# An antibody Fv against a Bacillota stress responsive protein

An arginine in a loop of the target, a stress responsive protein from Bacillota, is the most distinctive residue of this site: the starting antibody meets it with an aspartate from each chain. Much of the remaining site is helical, with exposed isoleucines and a second arginine. All structures and binding effects here are computed, and none is measured.

Target: MIKHIVMWNIKEELDLNRTRQTLKEKLEALMNTVESLKEISVGFNYNTSEAKRDIVLITSFSDKAGLDAYIIHPAHIEVGEYVRQVTQDRVVVDYEY

Starting Fv: VH: QVQLVQSGAEVKKPGASVKVSCKAFGYTFENSLIHWVRQAPGQGLEWVGWIIPRYDYTNYAQKFQGRVTMTRDTSISTAYMELSRLRSDDTAVYYCARALNYDLAADIWGQGTMVTVSS VL: DIQMTQSPSSVSASVGDRVTIACRASESIDDFLNWYQQRPGKAPQLLIYAADNLESGVPSRFSGSGSGTDFTLTINSLQPEDFATYYCQQTFSYYRTFGGGTKLEIK

Structure prediction before any mutation:
Amino acid sequence: MIKHIVMWNIKEELDLNRTRQTLKEKLEALMNTVESLKEISVGFNYNTSEAKRDIVLITSFSDKAGLDAYIIHPAHIEVGEYVRQVTQDRVVVDYEY
Amino acid sequence: QVQLVQSGAEVKKPGASVKVSCKAFGYTFENSLIHWVRQAPGQGLEWVGWIIPRYDYTNYAQKFQGRVTMTRDTSISTAYMELSRLRSDDTAVYYCARALNYDLAADIWGQGTMVTVSS
Amino acid sequence: DIQMTQSPSSVSASVGDRVTIACRASESIDDFLNWYQQRPGKAPQLLIYAADNLESGVPSRFSGSGSGTDFTLTINSLQPEDFATYYCQQTFSYYRTFGGGTKLEIK
């Protein structure tokens, strides 16, 4: 099993709450179209520390091939365009469990 | 071994078309994205576009819209790039390159195919 | 399209030197930047992805830094095999663009 976890900040000029809600809707909808995606969850950070990120994506896959298929899926690519327009400070952790 | 093997050099006249092939070995072809990148003699790298073989999903640089077509045959793990209405400034080495990571970085490159367009 | 500007266009250095190559994007690309090495007559090879992540098998003398619009590739203790042309590439847009390249020559 593979976890793919991504965190971002929302761009400062954008409305934090509306933008995070739109991201959650677009990202979680990938469950309906990406066959290799086993679990997806988007969380909003309630903490305001300097080390924070505003939003987290948590996804799971059966294996690395499933993650690779998710990355190149046209639906993920199209959501990724929106993500890049509204976010910054991306960090990623991939791990096996 | 993971590798990409391209078709041989081609000499074409202006106005013709060329189709370059790129055969994948050592990995699941359908689970990757294939970039096409060209390099004119003595010049830098120029991105032409990419194809996602599993979905037959393409994205072309604006400069090549209407002249380039990228296709694949998943049964033989092969990608193709066809460039039409050739002109002398299309003379270049054409590379295919695989991407598997989340940034779609080109981690494995073919050996390149020289396409010469001359009258 | 996002324009990528590399400087210098060429640099001469000696084996053992520290070399720094700069790349500037026309707009913020966060950390969506790759570095490639191309030795004469060879296909390009990926060195660094996402600004500062070393590709597997790349020597630790290579490092990348930067975020936003300004990025740097650093080669510590230059080796003879590092004699090549280096390209940055933005991956922020699905319409990829490369920098113009920096040719590294050994004195």
């Amino acid at each position: 099993m593979i976890k793919h976890i991504v965190m971002w900040n929302i761009k400062e000029e954008l409305d934090l709450n509306r933008t995070r809600q739109t991201l959650k809707e677009k990202l979680e909808a990938l469950m309906n179209t990406v066959e290799s995606l086993k679990e997806i969850s988007v969380g909003f950070n309630y903490n305001t520390s300097e080390a924070k990120r505003d939003i987290v994506l948590i996804t799971s896959f059966s294996d690395k091939a499933g993650l690779d298929a998710y990355i190149i899926h046209p639906a993920h690519i199209e959501v990724g365009e929106y993500v890049r327009q509204v976010t910054q400070d991306r960090v990623v952790v991939d791990y096996e469990y | 071994q993971v590798q990409l093997v391209q078709s041989g050099a081609e000499v074409k006249k202006p106005g013709a078309s060329v189709k370059v092939s790129c055969k994948a070995f050592g990995y699941t072809f359908e689970n990757s994205l294939i970039h096409w990148v060209r390099q004119a003699p003595g010049q830098g790298l120029e991105w032409v576009g990419w194809i996602i073989p599993r979905y037959d999903y393409t994205n072309y640089a604006q400069k090549f819209q209407g002249r380039v077509t990228m296709t694949r045959d998943t049964s033989i793990s092969t990608a193709y790039m066809e460039l039409s209405r050739l002109r002398s400034d299309d003379t270049a080495v054409y590379y295919c390159a695989r991407a598997l990571n989340y940034d779609l970085a080109a981690d494995i490159w073919g050996q390149g195919t020289m396409v010469t367009v001359s009258s | 399209d996002i324009q990528m500007t590399q400087s210098p266009s060429s640099v001469s250095a000696s084996v053992g030197d520290r070399v720094t190559i700069a790349c500037r994007a026309s707009e913020s690309i966060d950390d969506f930047l790759n570095w490639y090495q191309q030795r004469p007559g060879k296909a390009p090879q990926l060195l660094i992805y996402a600004a500062d992540n070393l590709e597997s098998g790349v020597p630790s003398r290579f490092s990348g830094s930067g975020s936003g619009t300004d990025f740097t590739l650093t080669i510590n203790s230059l080796q003879p095999e590092d004699f090549a042309t280096y390209y940055c590439q933005q991956t922020f847009s699905y319409y990829r663009t490369f920098g113009g390249g920096t040719k590294l020559e050994i004195k």

Numbering runs sequentially along each chain. Antibody residues are marked heavy or light, and all others belong to the target.

The loop arginine, R90, forms salt bridges with heavy D103 and light D31. Light F32 lies against both R90 and R84, and light F92 and light Y94 also flank R84. Heavy Y102 covers I71 and V92, while CDR-H2 spans I72 to E78. Each mutant is made from the best design so far, the reference, and compared with it.

## Mutant 1

The mutations are Y to E at heavy position 102, which covers I71 and V92, and F to Y at light position 32, against both arginines. The mutant is predicted to perform about like the reference and is not kept. Heavy E102 only grazes I71 and R84, and light Y32 rests on R84 alone. The contacts do not explain why the lost packing costs so little.

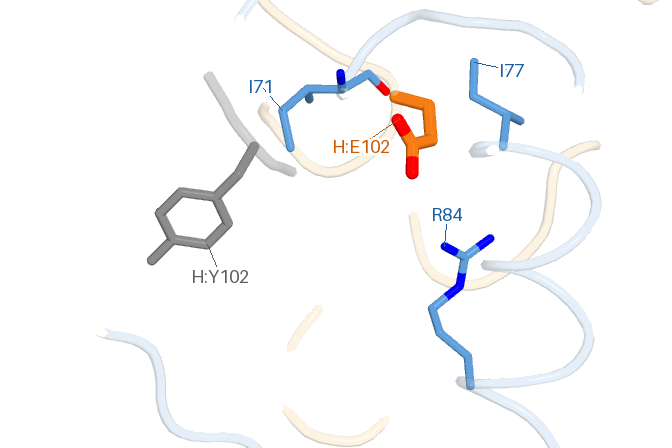
Y to E at heavy position 102 near I71, I77 and R84, with the old binder overlaid on the new pose, the old side chain gray, the new one orange and target residues blue. Throughout, dashed lines are the polar contacts of just the one model drawn; some don't hold up in repeat predictions, and the text doesn't count them.

## Mutant 2

S to G at heavy position 32, which brushes I72, accompanies Y to N at heavy position 55, which covers H73 and P74. There is reason to expect much weaker binding. No reliable pose emerges, so lost ring packing and a looser CDR-H1 are only possible explanations.

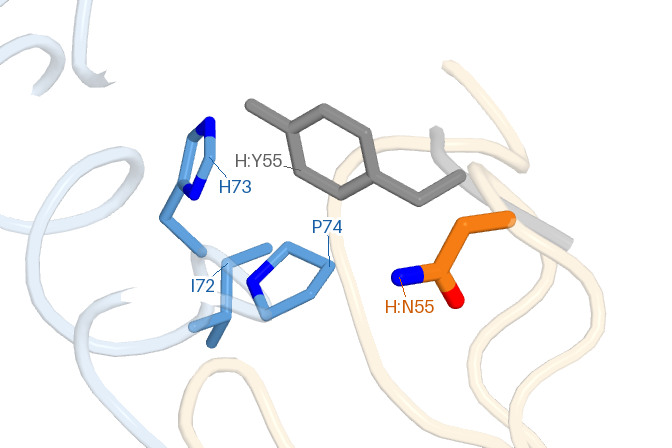
Y to N at heavy position 55, with target I72, H73 and P74.

## Mutant 3

R to K at heavy position 54, marginally touching A69, joins F to Y at light position 32, against both arginines. Predicted engagement of the target intensifies, and this becomes the reference. Heavy K54 grazes E35, and light Y32 keeps both arginine contacts. Neither change obviously explains the gain.

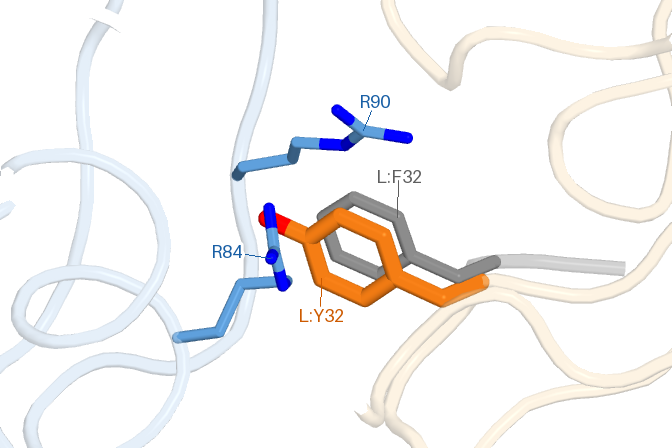
F to Y at light position 32, with target R84 and R90.

## Mutant 4

The light chain takes D to T at position 30 and D to N at position 31. The first aspartate touches Q88 and hydrogen-bonds to the D89 backbone, despite their like charges; the second pairs with R90. The mutant is predicted to underperform the reference badly. Neither replacement holds a steady contact, and heavy Y102 loses a hydrogen bond it makes to D94 in the reference. Lost anchoring probably outweighs any relief of repulsion.

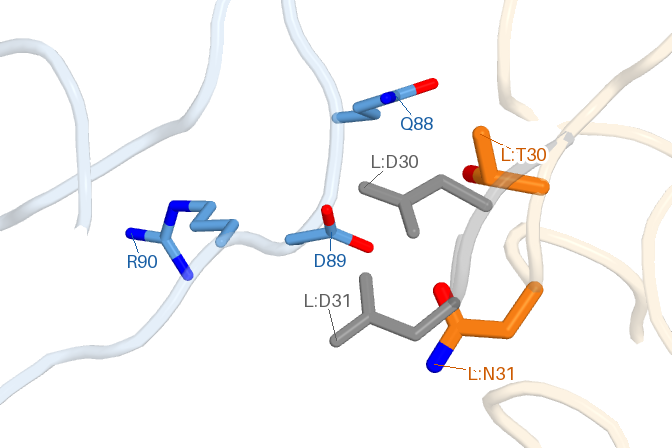
D to T at light position 30 and D to N at light position 31, with target Q88, D89 and R90.

## Mutant 5

D to N at light position 30, beside Q88 and D89, comes with F to K at light position 92, which lies on R84. Binding is expected to weaken. Light N30 now bonds to the backbone of R84 and T87. Light K92 keeps its backbone bond to R84 but gives up the packing and approaches K11, plausibly a poor place for more positive charge.

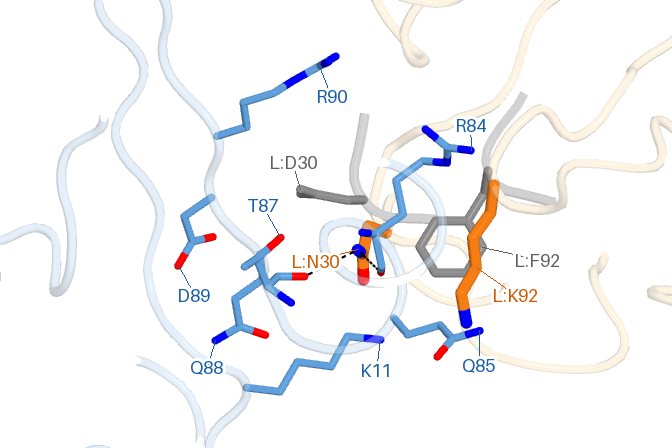
D to N at light position 30 and F to K at light position 92, with target K11, R84, T87 and D89.

## Mutant 6

The pair here is N to S at heavy position 31, which skims I72, and Y to E at light position 32, on both arginines. Modelled engagement wanes sharply. Heavy S31 still skims I72, but light E32 scarcely reaches R84, the pose shifts, and heavy D103 parts from R90. These arginines may need a broad ring to lie against more than another opposite charge.

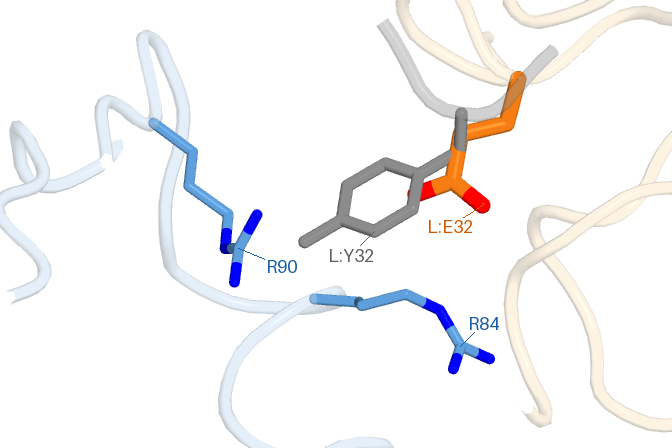
Y to E at light position 32, with target R84 and R90.

## Mutant 7

N to D at heavy position 101, just touching I71, is combined with S to N at light position 93, which has no stable contact. The mutant is predicted to fall far below the reference. Heavy D101 presses on I71, and light N93 grazes E81 and R84. The Fv moves, with heavy W50 leaving I77 and heavy Y102 leaving V92 and D94. Setting a carboxylate against isoleucine may be part of the cost.

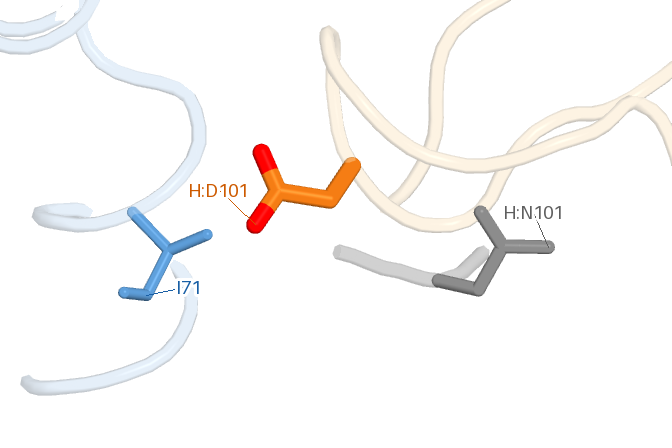
N to D at heavy position 101 beside target I71, with the old binder overlaid on the new pose.

## Mutant 8

The mutations are K to H at heavy position 54 and T to Q at light position 91, which faintly touch E35 and R84, respectively. There is reason to expect weaker binding. Heavy H54 gains I72, but light Q91 holds nothing steadily, heavy Y102 loses V92 and D94, and heavy D103 loses its salt bridge. Extra CDR-H2 packing apparently cannot repay those CDR-H3 losses.

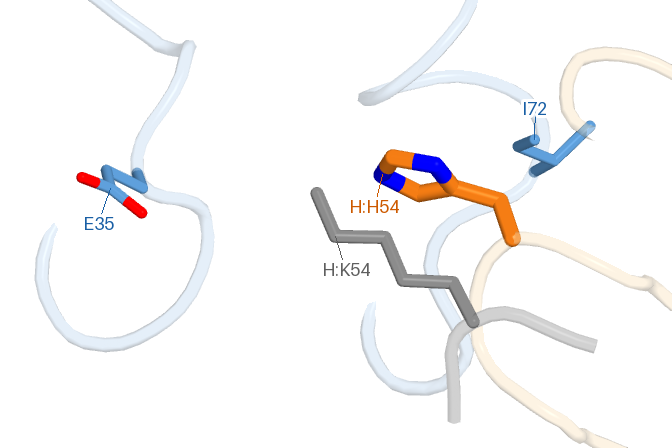
K to H at heavy position 54, with target E35 and I72.

## Mutant 9

Y to L at heavy position 102 replaces the ring contacting H4, I71, V92 and D94, while A to D at light position 50 alters a residue grazing R90. Computed engagement drops steeply. Heavy L102 settles on I77 instead, light D50 finds no partner, and R90 loses both the light D31 bridge and the light Y32 packing. Leucine probably lacks the reach of tyrosine, though the aspartate may also contribute.

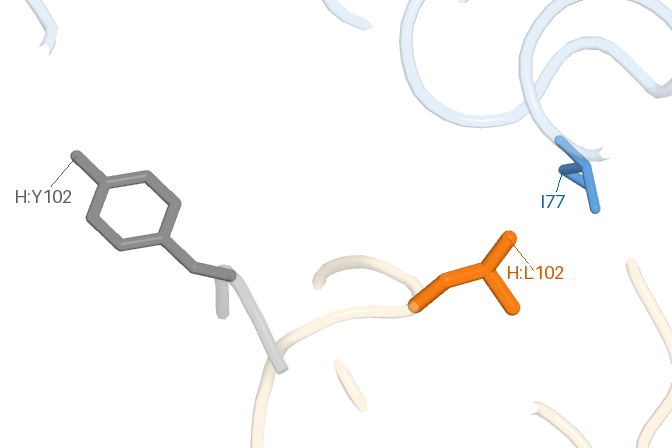
Y to L at heavy position 102 beside target I77, with the old binder overlaid on the new pose.

## Mutant 10

Y to W at heavy position 55, over H73 and P74, comes with Y to P at light position 32, on the arginines. The mutant is predicted to trail the reference by a wide margin. Heavy W55 adds I72 to its contacts, but light P32 disengages, the pose changes, and the heavy D103 bridge breaks. Proline is the likelier culprit, since it removes the aromatic face and constrains the backbone.

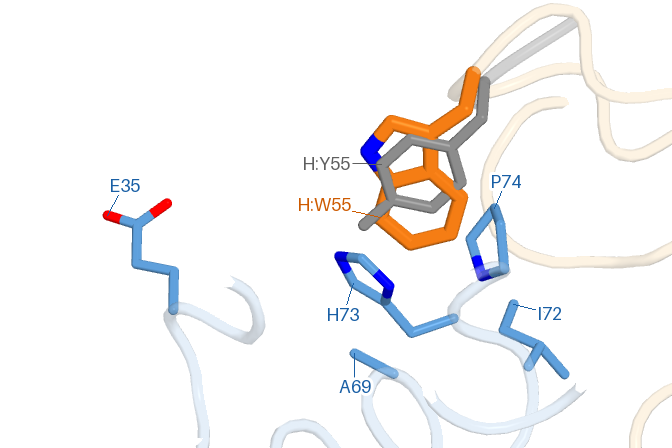
Y to W at heavy position 55, with target I72, H73 and P74.

## Mutant 11

This mutant carries S to D at heavy position 32, at the edge of I72, and F to L at light position 92, on R84. Much weaker binding is expected. Both replacements keep the old contacts, yet R90 loses both salt bridges and its packing with light Y32. The damage looks indirect, and the local contacts do not reveal its source.

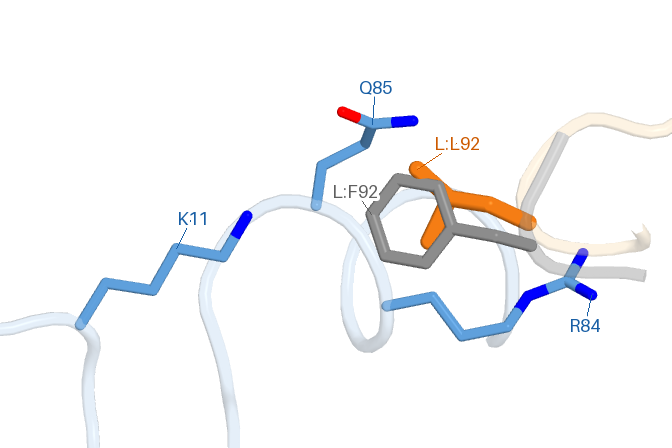
F to L at light position 92, with target K11, R84 and Q85.

## Mutant 12

D to Y at heavy position 103 changes a partner of R90, and Y to A at light position 94 changes the residue lying across I77 and E81. Predicted engagement falls greatly. Heavy Y103 offers R90 only a hydrogen bond, the light D31 bridge also goes, and light A94 hardly reaches E81. Lost charge pairing and lost surface probably both matter.

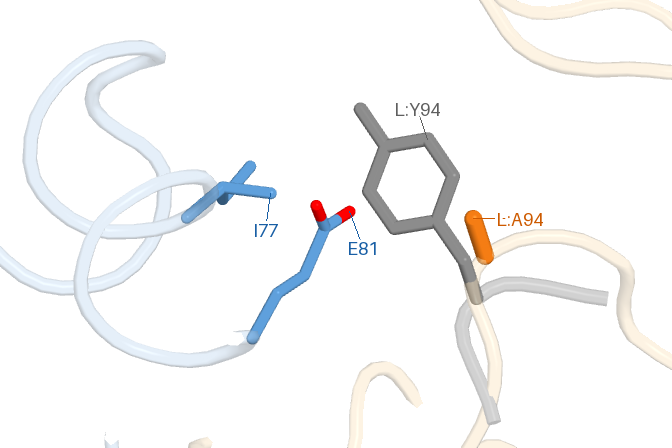
Y to A at light position 94, with target I77 and E81.

## Mutant 13

The light chain takes Y to L at position 32, on the arginines, and Y to Q at position 94, on I77 and E81. The binder bearing both is predicted to underperform the reference severely. Light Q94 bonds to E81 but leaves I77, and light L32 makes no lasting contact. As the pose shifts, CDR-H3 loses contacts with R90, V92 and D94, suggesting that these rings help orient the whole Fv.

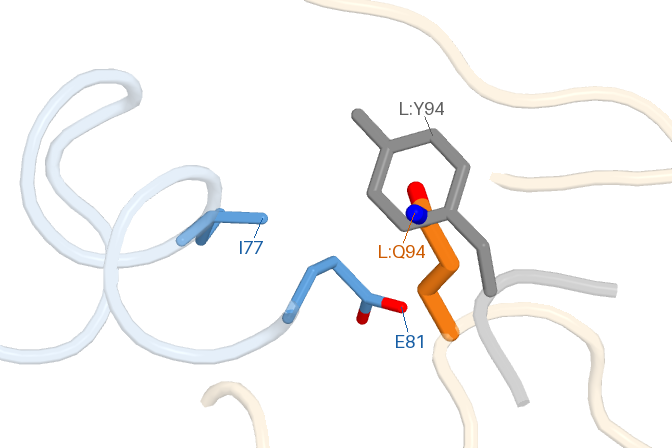
Y to Q at light position 94, with target I77 and E81.

## Mutant 14

L to Y at heavy position 100, which rests on D68, joins T to Y at light position 91, which brushes R84. There is reason to expect a weaker complex. Heavy Y100 merely grazes D68, and light Y91 the arginines. The light D31 salt bridge and the heavy Y102 bond to D94 disappear, so the added bulk may be displacing useful neighbours.

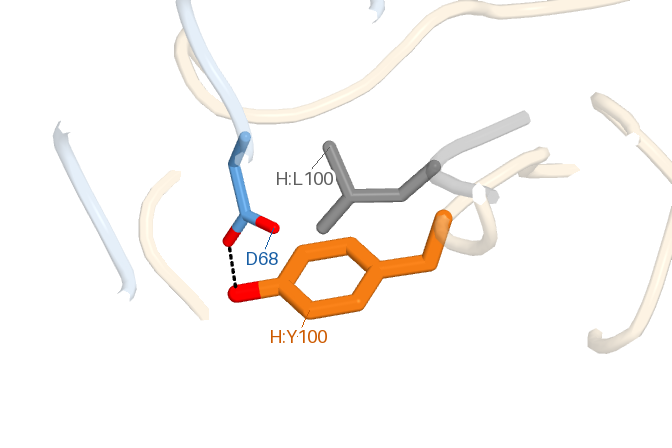
L to Y at heavy position 100, with target D68.

## Mutant 15

L to Y at heavy position 104, loosely touching I71, I72 and I77, is paired with F to H at light position 92, on R84. Modelled engagement strengthens, and both mutations enter the reference. Heavy Y104 packs against I71 and I77 and bonds to the I71 backbone. Light H92 stays on R84 and bonds to its backbone. Each ring combines packing with a polar contact, so either could account for the gain.

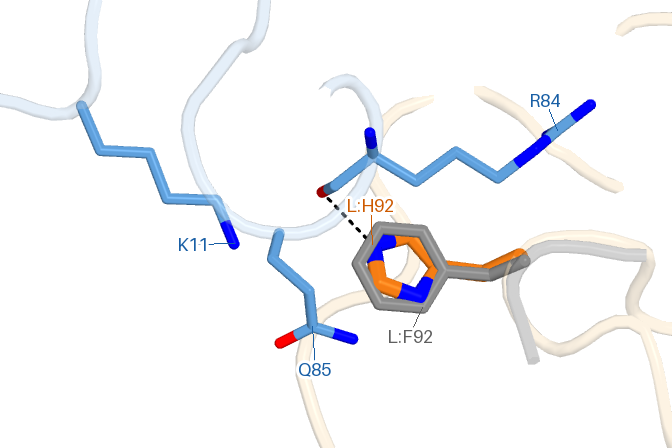
F to H at light position 92, with target K11, R84 and Q85.

## Mutant 16

The heavy chain takes E to T at position 30, which skims I72, and Y to E at position 102, which contacts H4, I71, V92 and D94. The mutant is predicted to underperform the reference. Heavy T30 still skims I72, heavy E102 keeps only I71, and light Y94 loses contacts with I77 and R84. Glutamate seems ill suited to a partly hydrophobic patch beside D94, although mutant 1 tolerates it, so context may matter.

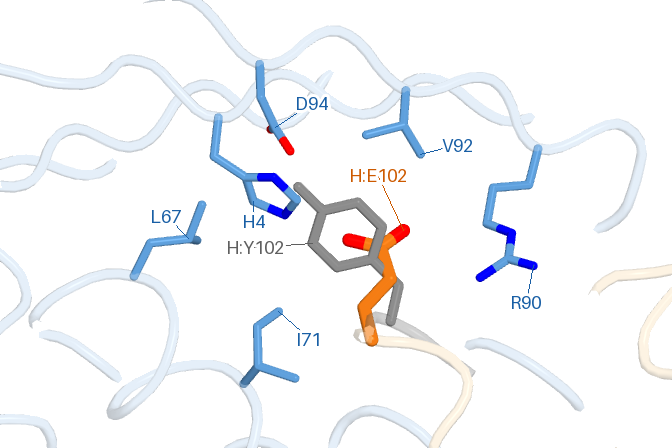
Y to E at heavy position 102, with target H4, I71, V92 and D94.

## Mutant 17

E to T at heavy position 30, beside I72, now accompanies Y to L at heavy position 57, which covers P74 and I77. Binding is expected to be stronger, and this becomes the reference. Heavy L57 retains P74 and heavy T30 remains peripheral, but heavy N31 now lies on D68 and bonds to the backbone of A65 and A69. The gain may come from CDR-H1 settling closer, through either mutation.

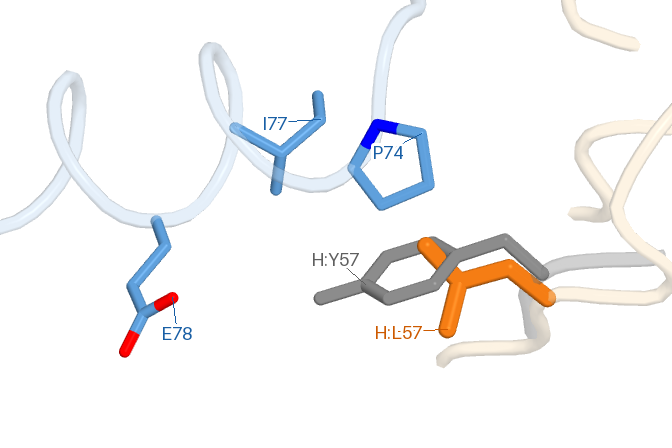
Y to L at heavy position 57, with target P74, I77 and E78.

## Mutant 18

S to G at heavy position 32, brushing I72, comes with Y to T at heavy position 104, which holds I71 and I77. Predicted engagement wanes drastically, and no dependable pose remains. Threonine probably cannot fill the space of the ring, but the glycine is also suspect, since mutant 2 shares it and likewise lacks a clear pose.

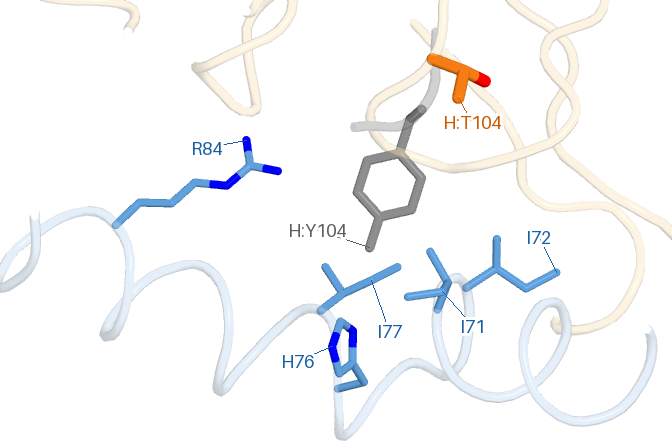
Y to T at heavy position 104, with target I71, I72 and I77.

## What the target wants

Mutant 17 is the best design overall, predicted to bind far better than the start. It carries E to T at position 30, R to K at 54, Y to L at 57 and L to Y at 104 in the heavy chain, with F to Y at position 32 and F to H at 92 in the light chain.

Final Fv: VH: QVQLVQSGAEVKKPGASVKVSCKAFGYTFTNSLIHWVRQAPGQGLEWVGWIIPKYDLTNYAQKFQGRVTMTRDTSISTAYMELSRLRSDDTAVYYCARALNYDYAADIWGQGTMVTVSS VL: DIQMTQSPSSVSASVGDRVTIACRASESIDDYLNWYQQRPGKAPQLLIYAADNLESGVPSRFSGSGSGTDFTLTINSLQPEDFATYYCQQTHSYYRTFGGGTKLEIK

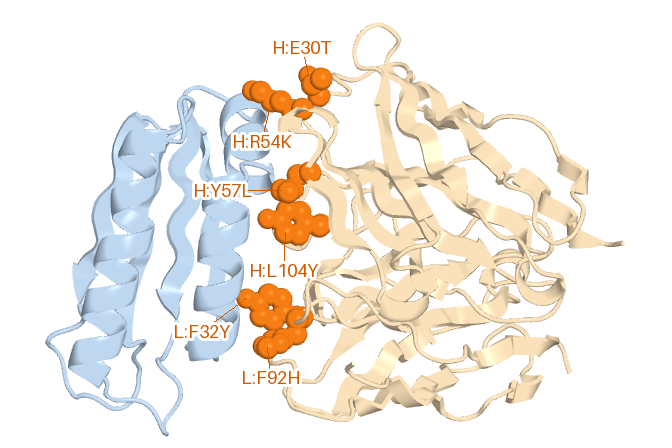
The final complex, with the target pale blue, the binder pale orange and side chains that differ from the start as orange spheres.

Because the mutations come in pairs, preferences at single positions are inferences. Around the arginines, the predictions favor aspartates at heavy 103 and light 31 to pair with R90, supported by light D30 on the D89 backbone. They also favor flat rings around R84: tyrosines at light 32 and light 94, and histidine at light 92.

On the hydrophobic side, they favor tyrosines at heavy 102 and heavy 104, which together cover I71, I77 and V92 and can also form hydrogen bonds. Heavy I52 and heavy Y55 extend the packing over I72 to P74, leucine suffices at heavy 57, and heavy N31 supplies polar contacts to the helix backbone.

The predictions argue against non-aromatic residues at light 32, 92 and 94, larger side chains at light 91, and glycine or aspartate at heavy 32. Above all, they favor leaving R90 fully paired: every mutant that loses one of its salt bridges is predicted to bind worse, whatever it gains elsewhere.